The surface this nanobody covers on its target, the regulator of nucleoside diphosphate kinase from Sunxiuqinia elliptica, combines an exposed strand edge, a loop bearing charged side chains, a helical patch and a loop tryptophan.

Target sequence: MLISTIDFDKITQQLRTIEQTYYTKFEFINMLREKLGKAQKVPPQEIPSDVVTMNSVVQLKQVNTTTVLNMKLVYPEWENIREHKLSIFSALGIAVFLSRIGDEVTYSTWKKDNQIKILDIPFQPEANGHFTVKTA

Starting nanobody: EVQLVESGGGVVQPGGSLRLSCAASGSVDIILMMAWYRQAPGKQRELVALIVDESSTRSADSVKGRFTISRVNAKDTVYLQMNSLRPEDTALYYCYMYAADRSRYLDYWGQGTLVTVSS

In silico complex, binder last:
């Protein structure tokens, strides 16, 4: 599992802020921390194009349905679900983060355990030469 | 299809509390978020609070610290706990769901429940 140094640094910085404010919600934070701890940190130029990174647009399929949707994975200040911008600090956001095209991931919200398949990444910042923190 | 039914509205004195409930019936493939909106007479409908999941909620600045949106995982029910109510909170409160079903993004609105804050 690979993470760019830019995404690692920014997420880690924001996690410190959230821990000071959202102490009772550490379960989802622990899942994200586990991903950050296991991921190999690489320069953004070395991220494979099939990895879900921050500010990627991802195409998702609900397993066992015909429903396909696109969501952009964003930092919390840019969240807008009606514009299909999903925060990294969400159950679905954490589940798809750093997953690769073809992966099936499980997350729990609204309904019991949901299964989502990563069908495609129509836009990944790194594959398009975008190597900065702000791409919104 | 989804139907949203609000309840819990009523008349309350300033400084009082109410808890609104929104029960969803029917099904969709993916619920993306639920929210409460309100519309006071002569004003545009405005977002009060939204919930993406239990760990991701947001409230309008005008109600921050007084209103809390939440849900129960065992039910398709969303709540709005309203504390320290003020006369300016008087409005028709609507439940809203944004969802995906059969590769379509869908908006669902309840009929609304009236909250009146007056002495």

Numbering runs sequentially along each chain, without an antibody scheme. All structures and binding effects here are computed, not measured.

At the start, binder CDR1 lies against target Q62, T67 and L69, CDR2 reaches target F28, E79 and A91, and CDR3 spans target T66 to N70, R82 and H84. Several binder side chains surround target W110. Each candidate modifies the incumbent, the best design so far, and its substitutions carry forward only if it takes that place.

## Candidate 1: CDR3

What happens when the binder takes R102->F and Y105->P? Predicted affinity falls sharply, and no reliable pose emerges. In the incumbent, binder R102 hydrogen-bonds through its backbone to target T67, while binder Y105 rests on target L69 and H84 and bonds to the target N70 backbone. Proline lacks tyrosine's aromatic ring and hydroxyl, and may also distort the loop.

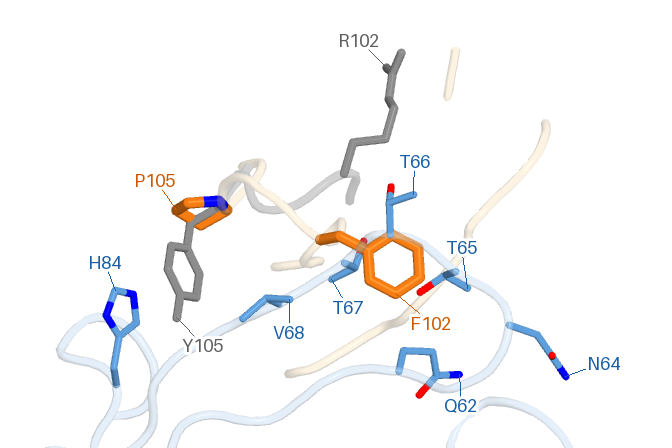
R102->F and Y105->P overlaid on the earlier pose near target T67 and H84, with old side chains gray, new ones orange and target residues blue. In every panel, a dashed line is a polar contact in that particular model; the text goes by what most predictions agree on, which may be fewer bonds.

## Candidate 2: CDR1 and CDR2

How much do I31->L and S55->T matter? The modelled interface deteriorates greatly. The pose shifts, and the binder's packing against target W110 and F28, respectively, dwindles to glancing contact. Both substitutions alter side-chain branching, which suggests that shape matters even when chemistry is conserved.

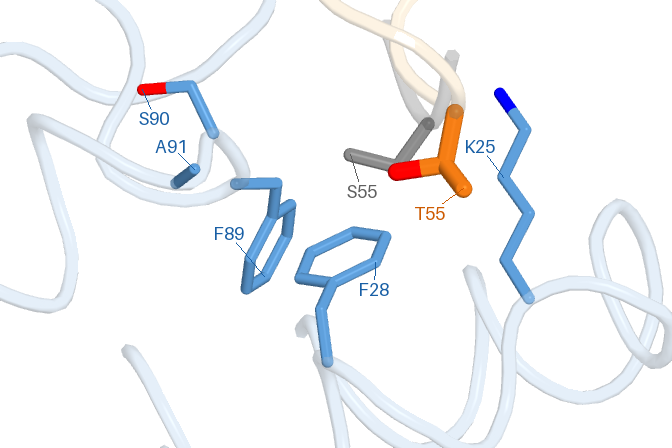
S55->T beside target K25, F28 and F89.

## Candidate 3: CDR3

What comes of Y98->F with R102->G? Predicted affinity increases, and this becomes the incumbent. Binder F98 still packs against target I81, R82 and H84, though the hydrogen bond to H84 goes. Binder G102 keeps the bond to target T67 and adds a backbone-to-backbone bond with target V68, perhaps because glycine's flexibility lets the chains align. Elsewhere, binder Y37 gains a bond to target R82, while binder S103 loses its bonds to the target backbone.

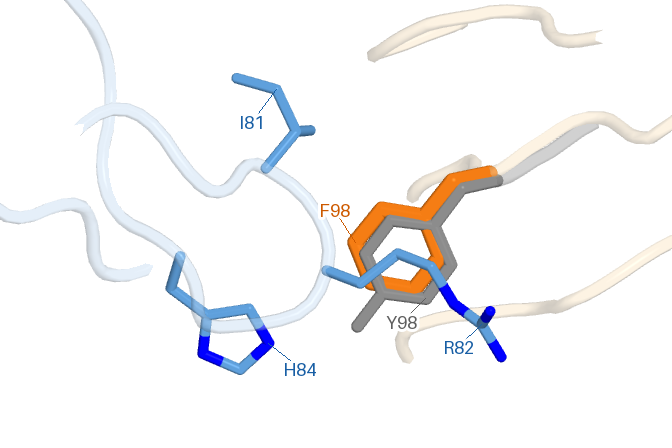
Y98->F beside target I81, R82 and H84.

## Candidate 4: CDR2 and CDR3

Where do I51->V and G102->L lead? They are predicted to destabilize the complex severely, and the binder cannot be placed with confidence. Valine shortens a side chain that lay against target W110. Leucine may hinder the backbone geometry that glycine uses to pair with target V68.

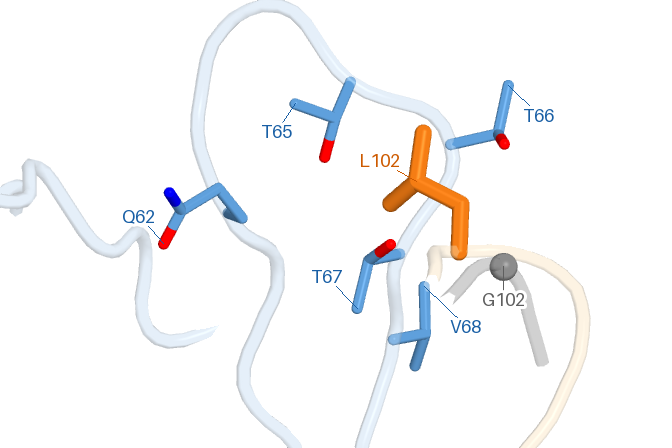
G102->L overlaid on the earlier pose near target T67 and V68.

## Candidate 5: CDR1 and CDR2

How does the binder fare with L32->Y and D53->P? It is far inferior by the score, with no dependable pose. Binder L32 only grazes target L69 and I81 in the incumbent, and binder D53 hydrogen-bonds to the target A91 backbone. Proline's side chain cannot make that bond, and tyrosine may need more room than is available.

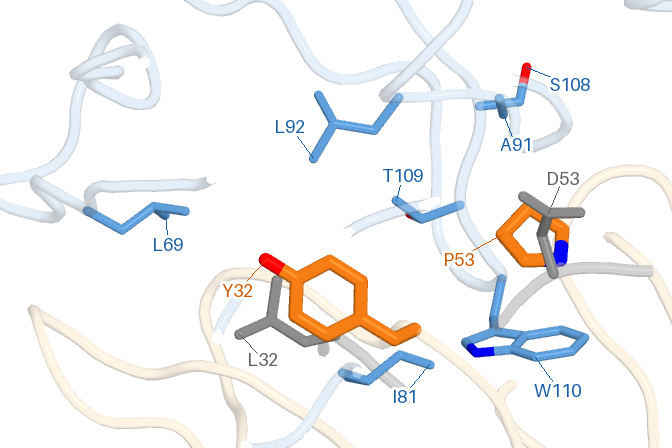
L32->Y and D53->P near target L69, I81, A91 and W110.

## Candidate 6: CDR2 and CDR3

What if S56->N and R58->Y accompany F98->Y? Predicted affinity decreases. Binder N56 bonds to target E79 and binder Y98 regains the bond to target H84, while CDR1 adds contacts. However, binder position 58 loses its light touch on target E79, and binder Y37 loses its bond to target R82. The contacts do not clearly explain the result, but added hydrogen bonds evidently guarantee nothing.

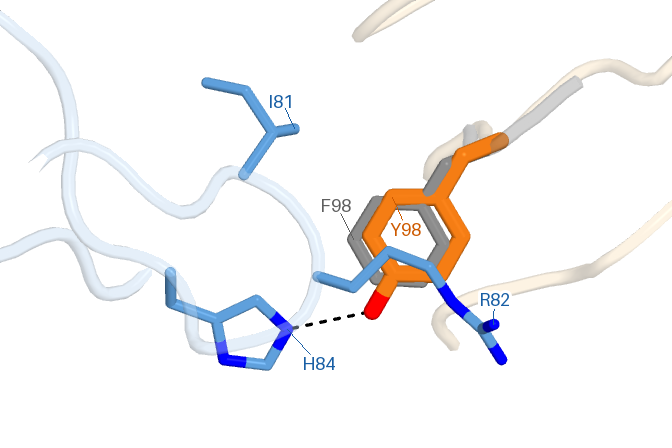
F98->Y beside target I81, R82 and H84.

## Candidate 7: CDR1 and CDR3

Do I31->R and Y105->W help or hurt? Predicted affinity drops steeply, leaving the pose uncertain. Arginine brings charge where isoleucine met target W110. Tryptophan remains aromatic, but it is bulkier than tyrosine and lacks the hydroxyl suited to the target N70 backbone.

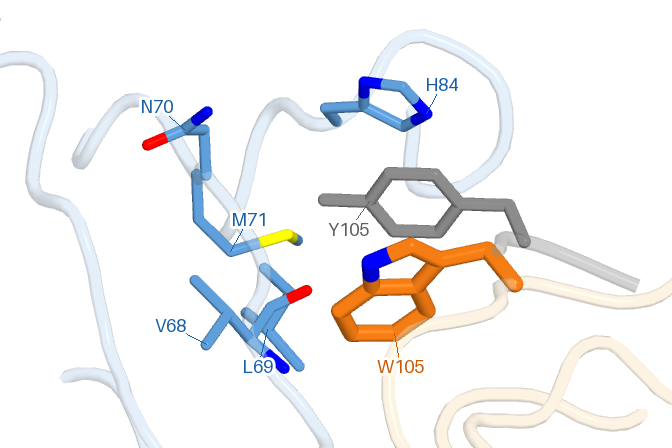
Y105->W overlaid on the earlier pose near target L69, N70 and H84.

## Candidate 8: CDR1 and CDR3

What follows from I31->L, G102->F and S103->T? The candidate is much inferior by the score and has no credible pose. Binder S103 had little contact to lose, so disturbed packing on target W110 or lost backbone pairing with target V68 seems the likelier cause.

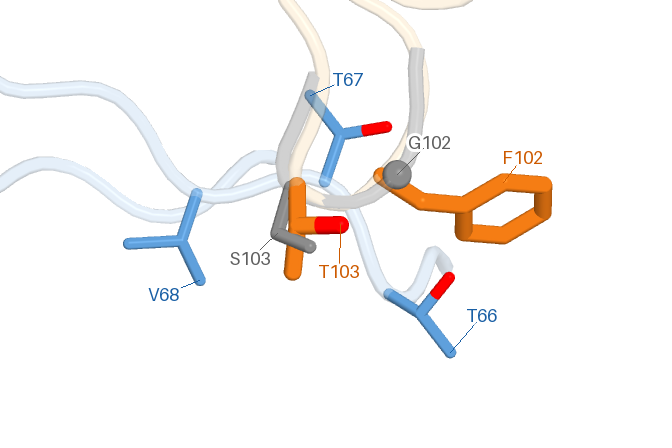
G102->F and S103->T overlaid on the earlier pose near target T66, T67 and V68.

## Candidate 9: CDR1 and CDR3

And if D29->N, G102->L and Y105->S arrive together? They are predicted to destabilize the complex greatly, and no trustworthy pose remains. All three original residues hydrogen-bond along the target stretch from T67 to N70, so that edge may loosen in several places at once.

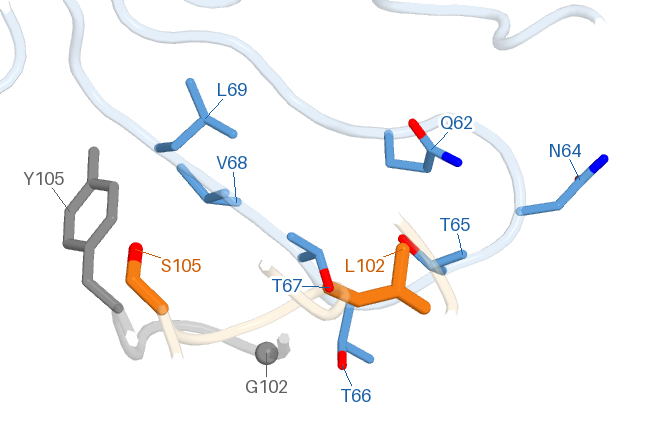
G102->L and Y105->S overlaid on the earlier pose near target T67, V68 and L69.

## Candidate 10: CDR2

Which way do D53->I and R58->Y move the prediction? The modelled interface deteriorates. Binder I53 trades the bond to the target A91 backbone for packing against target T109 and W110, while binder Y58 finds no lasting partner. Binder V52 and E54 gain contacts, but binder I51 and V78 leave target W110 and binder S55 leaves target F28, apparently a poor exchange.

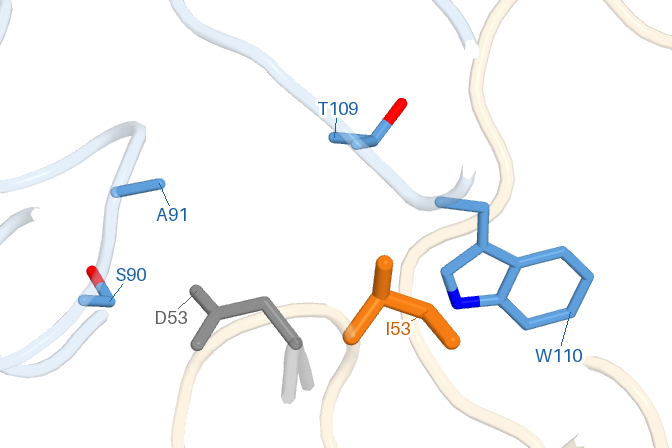
D53->I among target S90, A91, T109 and W110.

## Candidate 11: CDR1 and CDR3

What is the effect of G26->I with Y105->N? Predicted affinity decreases dramatically, and the pose is unresolved. Asparagine probably cannot replace the ring against target L69 and H84. Binder G26 has no stable target contact, although replacing it could reshape CDR1.

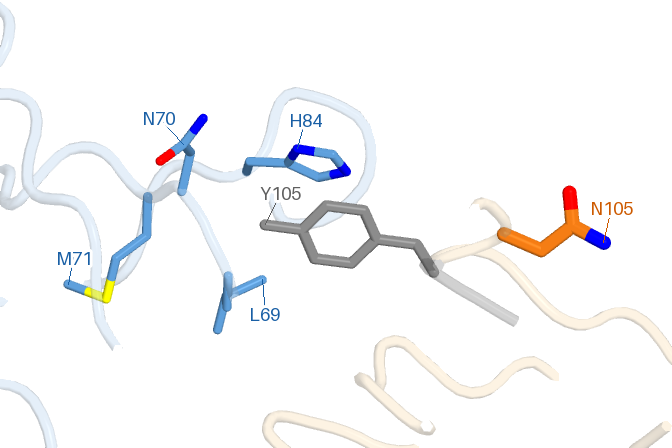
Y105->N near target L69, N70, M71 and H84.

## Candidate 12: CDR2 and CDR3

How about S55->M and D107->E? The modelled interface improves, and both substitutions join the incumbent. Where serine packed only against target F28, binder M55 also reaches target I29 and F89, a nonpolar patch that plausibly suits a long, flexible hydrophobic chain. Binder E107 preserves the salt bridge to target R82 and may contribute too.

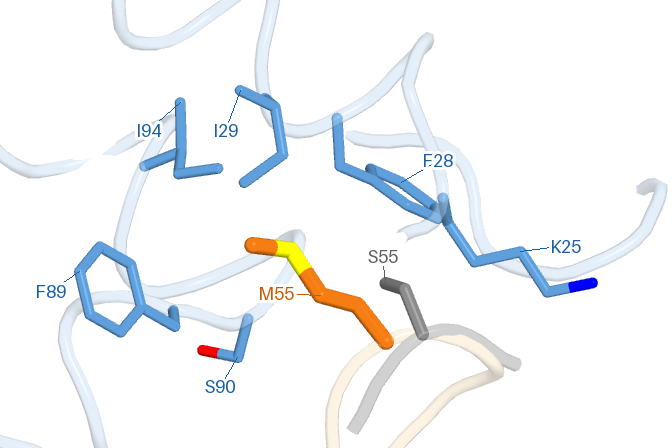
S55->M beside target F28, I29, F89 and I94.

## Candidate 13: all three CDRs

What do I30->F, L50->T and S103->H do together? Predicted affinity rises, making this the incumbent. Binder F30 keeps target Q62 and L69 and exchanges target T67 for the more hydrophobic I116. Binder H103 settles against target V68, which serine only brushed, while binder T50 gives up a marginal contact with target E79. Binder L32 also gains target M71, and binder E54 engages target T109 and W110. Broader packing may explain the gain, though no substitution is tested alone.

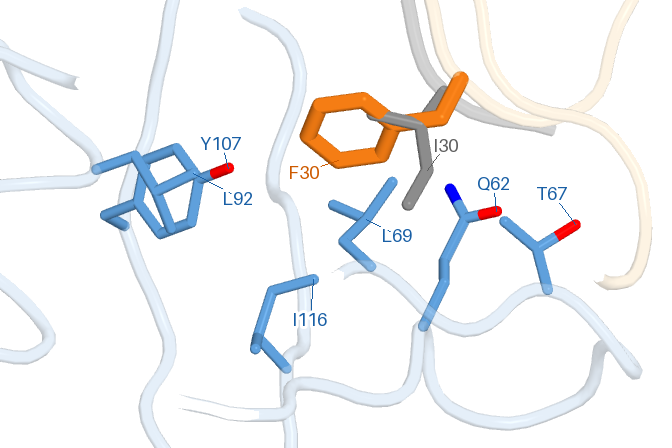
I30->F among target Q62, T67, L69 and I116.

## Candidate 14: CDR1 and CDR2

Is the design better or worse with F30->L and S56->R? It is far inferior by the score. Binder L30 retains target L69 but loses target Q62 and I116, and packing also recedes at binder L32, D53 and E54. Binder R56 turns a hydrogen bond with target E79 into a salt bridge, which apparently cannot compensate.

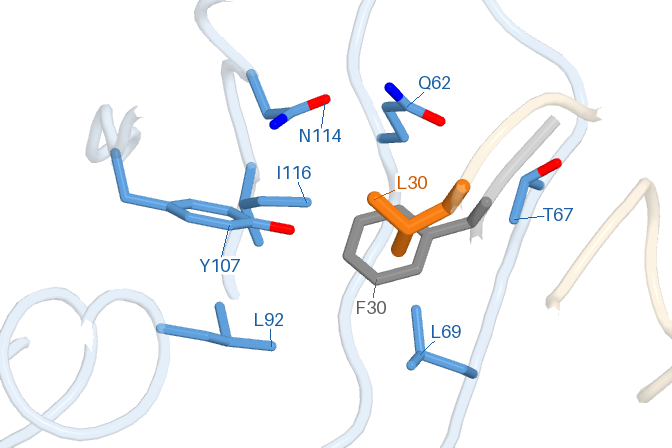
F30->L among target Q62, L69 and I116.

## Candidate 15: CDR3

What changes with G102->R and H103->G? Predicted affinity falls. Binder position 102 loses its backbone bonds to target T67 and V68, and position 103 stops packing against that valine. Binder F30 and L32 also lose target I116 and M71, respectively. A glycine one position along seems no substitute for the earlier arrangement.

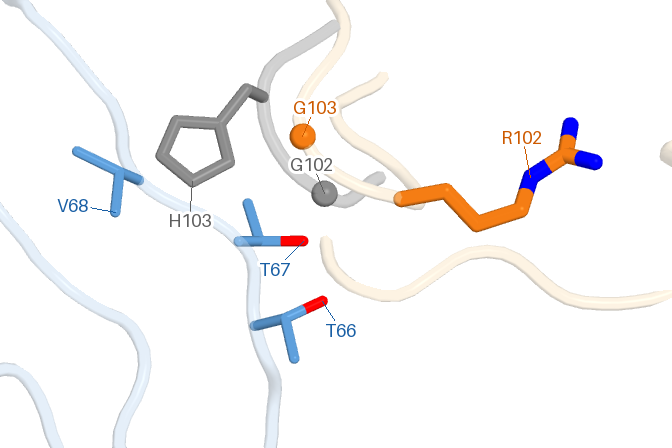
G102->R and H103->G beside target T66, T67 and V68.

## Candidate 16: CDR1 and CDR2

How does the complex respond to D29->I, D53->W and M55->R? The modelled interface deteriorates severely. Binder I29 loses the aspartate's hold on target Q62, T65 and T67. Binder W53 finds target L86, L92 and Y107 but forfeits the bond to target A91. Binder R55 meets target F26 instead of the patch around target F28, perhaps because burying a charge there is costly.

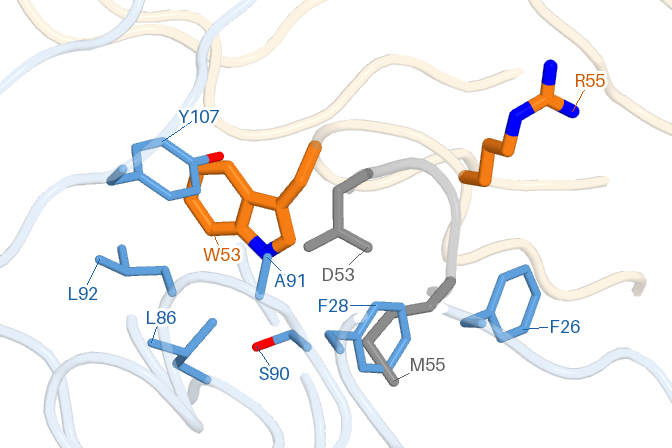
D53->W and M55->R near target F26, F28, A91 and L92.

## Candidate 17: CDR1 and CDR3

What should we expect from D29->L and Y105->Q? The pair is predicted to destabilize the complex. Binder L29 makes no persistent contact where aspartate bonded to target Q62 and T67. Binder Q105 keeps target H84 but loses target L69 and N70, suggesting that it cannot span the site as tyrosine does.

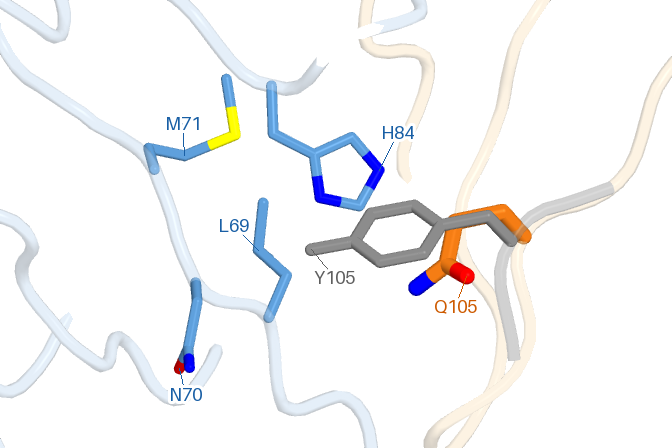
Y105->Q near target L69, N70 and H84.

## Candidate 18: CDR2 and CDR3

Where do R58->I, H103->E and Y105->H leave the binder? Predicted affinity decreases sharply. Binder R58 by now bonds to the target P76 backbone and forms a salt bridge with target E79, whereas isoleucine merely leans on that glutamate. Binder E103 loses target V68, and binder H105 holds only target H84. These losses probably outweigh new packing in CDR1.

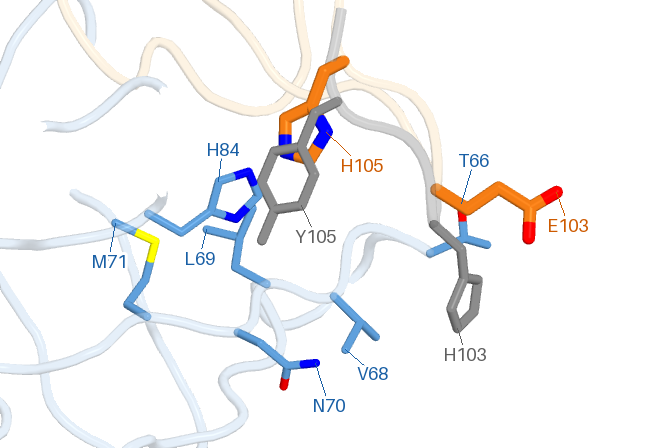
H103->E and Y105->H near target V68, L69, N70 and H84.

## What the predictions favor

Candidate 13 is the best overall, far superior to the start by the score and with a confidently predicted interface. It carries I30->F, L50->T, S55->M, Y98->F, R102->G, S103->H and D107->E.

Final nanobody: EVQLVESGGGVVQPGGSLRLSCAASGSVDFILMMAWYRQAPGKQRELVATIVDEMSTRSADSVKGRFTISRVNAKDTVYLQMNSLRPEDTALYYCYMFAADGHRYLEYWGQGTLVTVSS

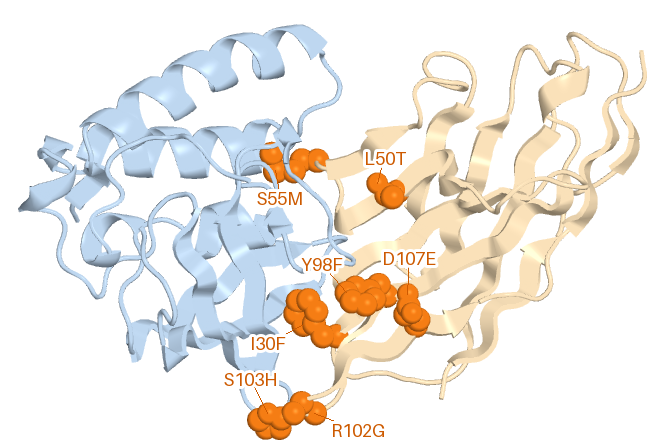
The whole final complex, with the target pale blue, the binder pale orange and side chains that differ from the start as orange spheres.

Because substitutions always come in groups, preferences at single positions are inferences. Along the target's strand edge, the predictions favor binder D29 for hydrogen bonding, G102 for backbone pairing, H103 for packing, and Y105 for both its ring and its hydroxyl. They favor substantial hydrophobic side chains at binder positions 30 and 55: phenylalanine against target L69 and I116, and methionine against target F28, I29 and F89.

Around target R82, the preferred binder offers an acid at 107 and aromatic rings at 37, 96 and 98. Binder R58 complements target E79, binder D53 bonds to the target A91 backbone, and binder I51 helps enclose target W110. The predictions argue against replacing binder Y105, D29, D53 or I31, putting bulk at 102, shrinking F30, or placing a charge at 55.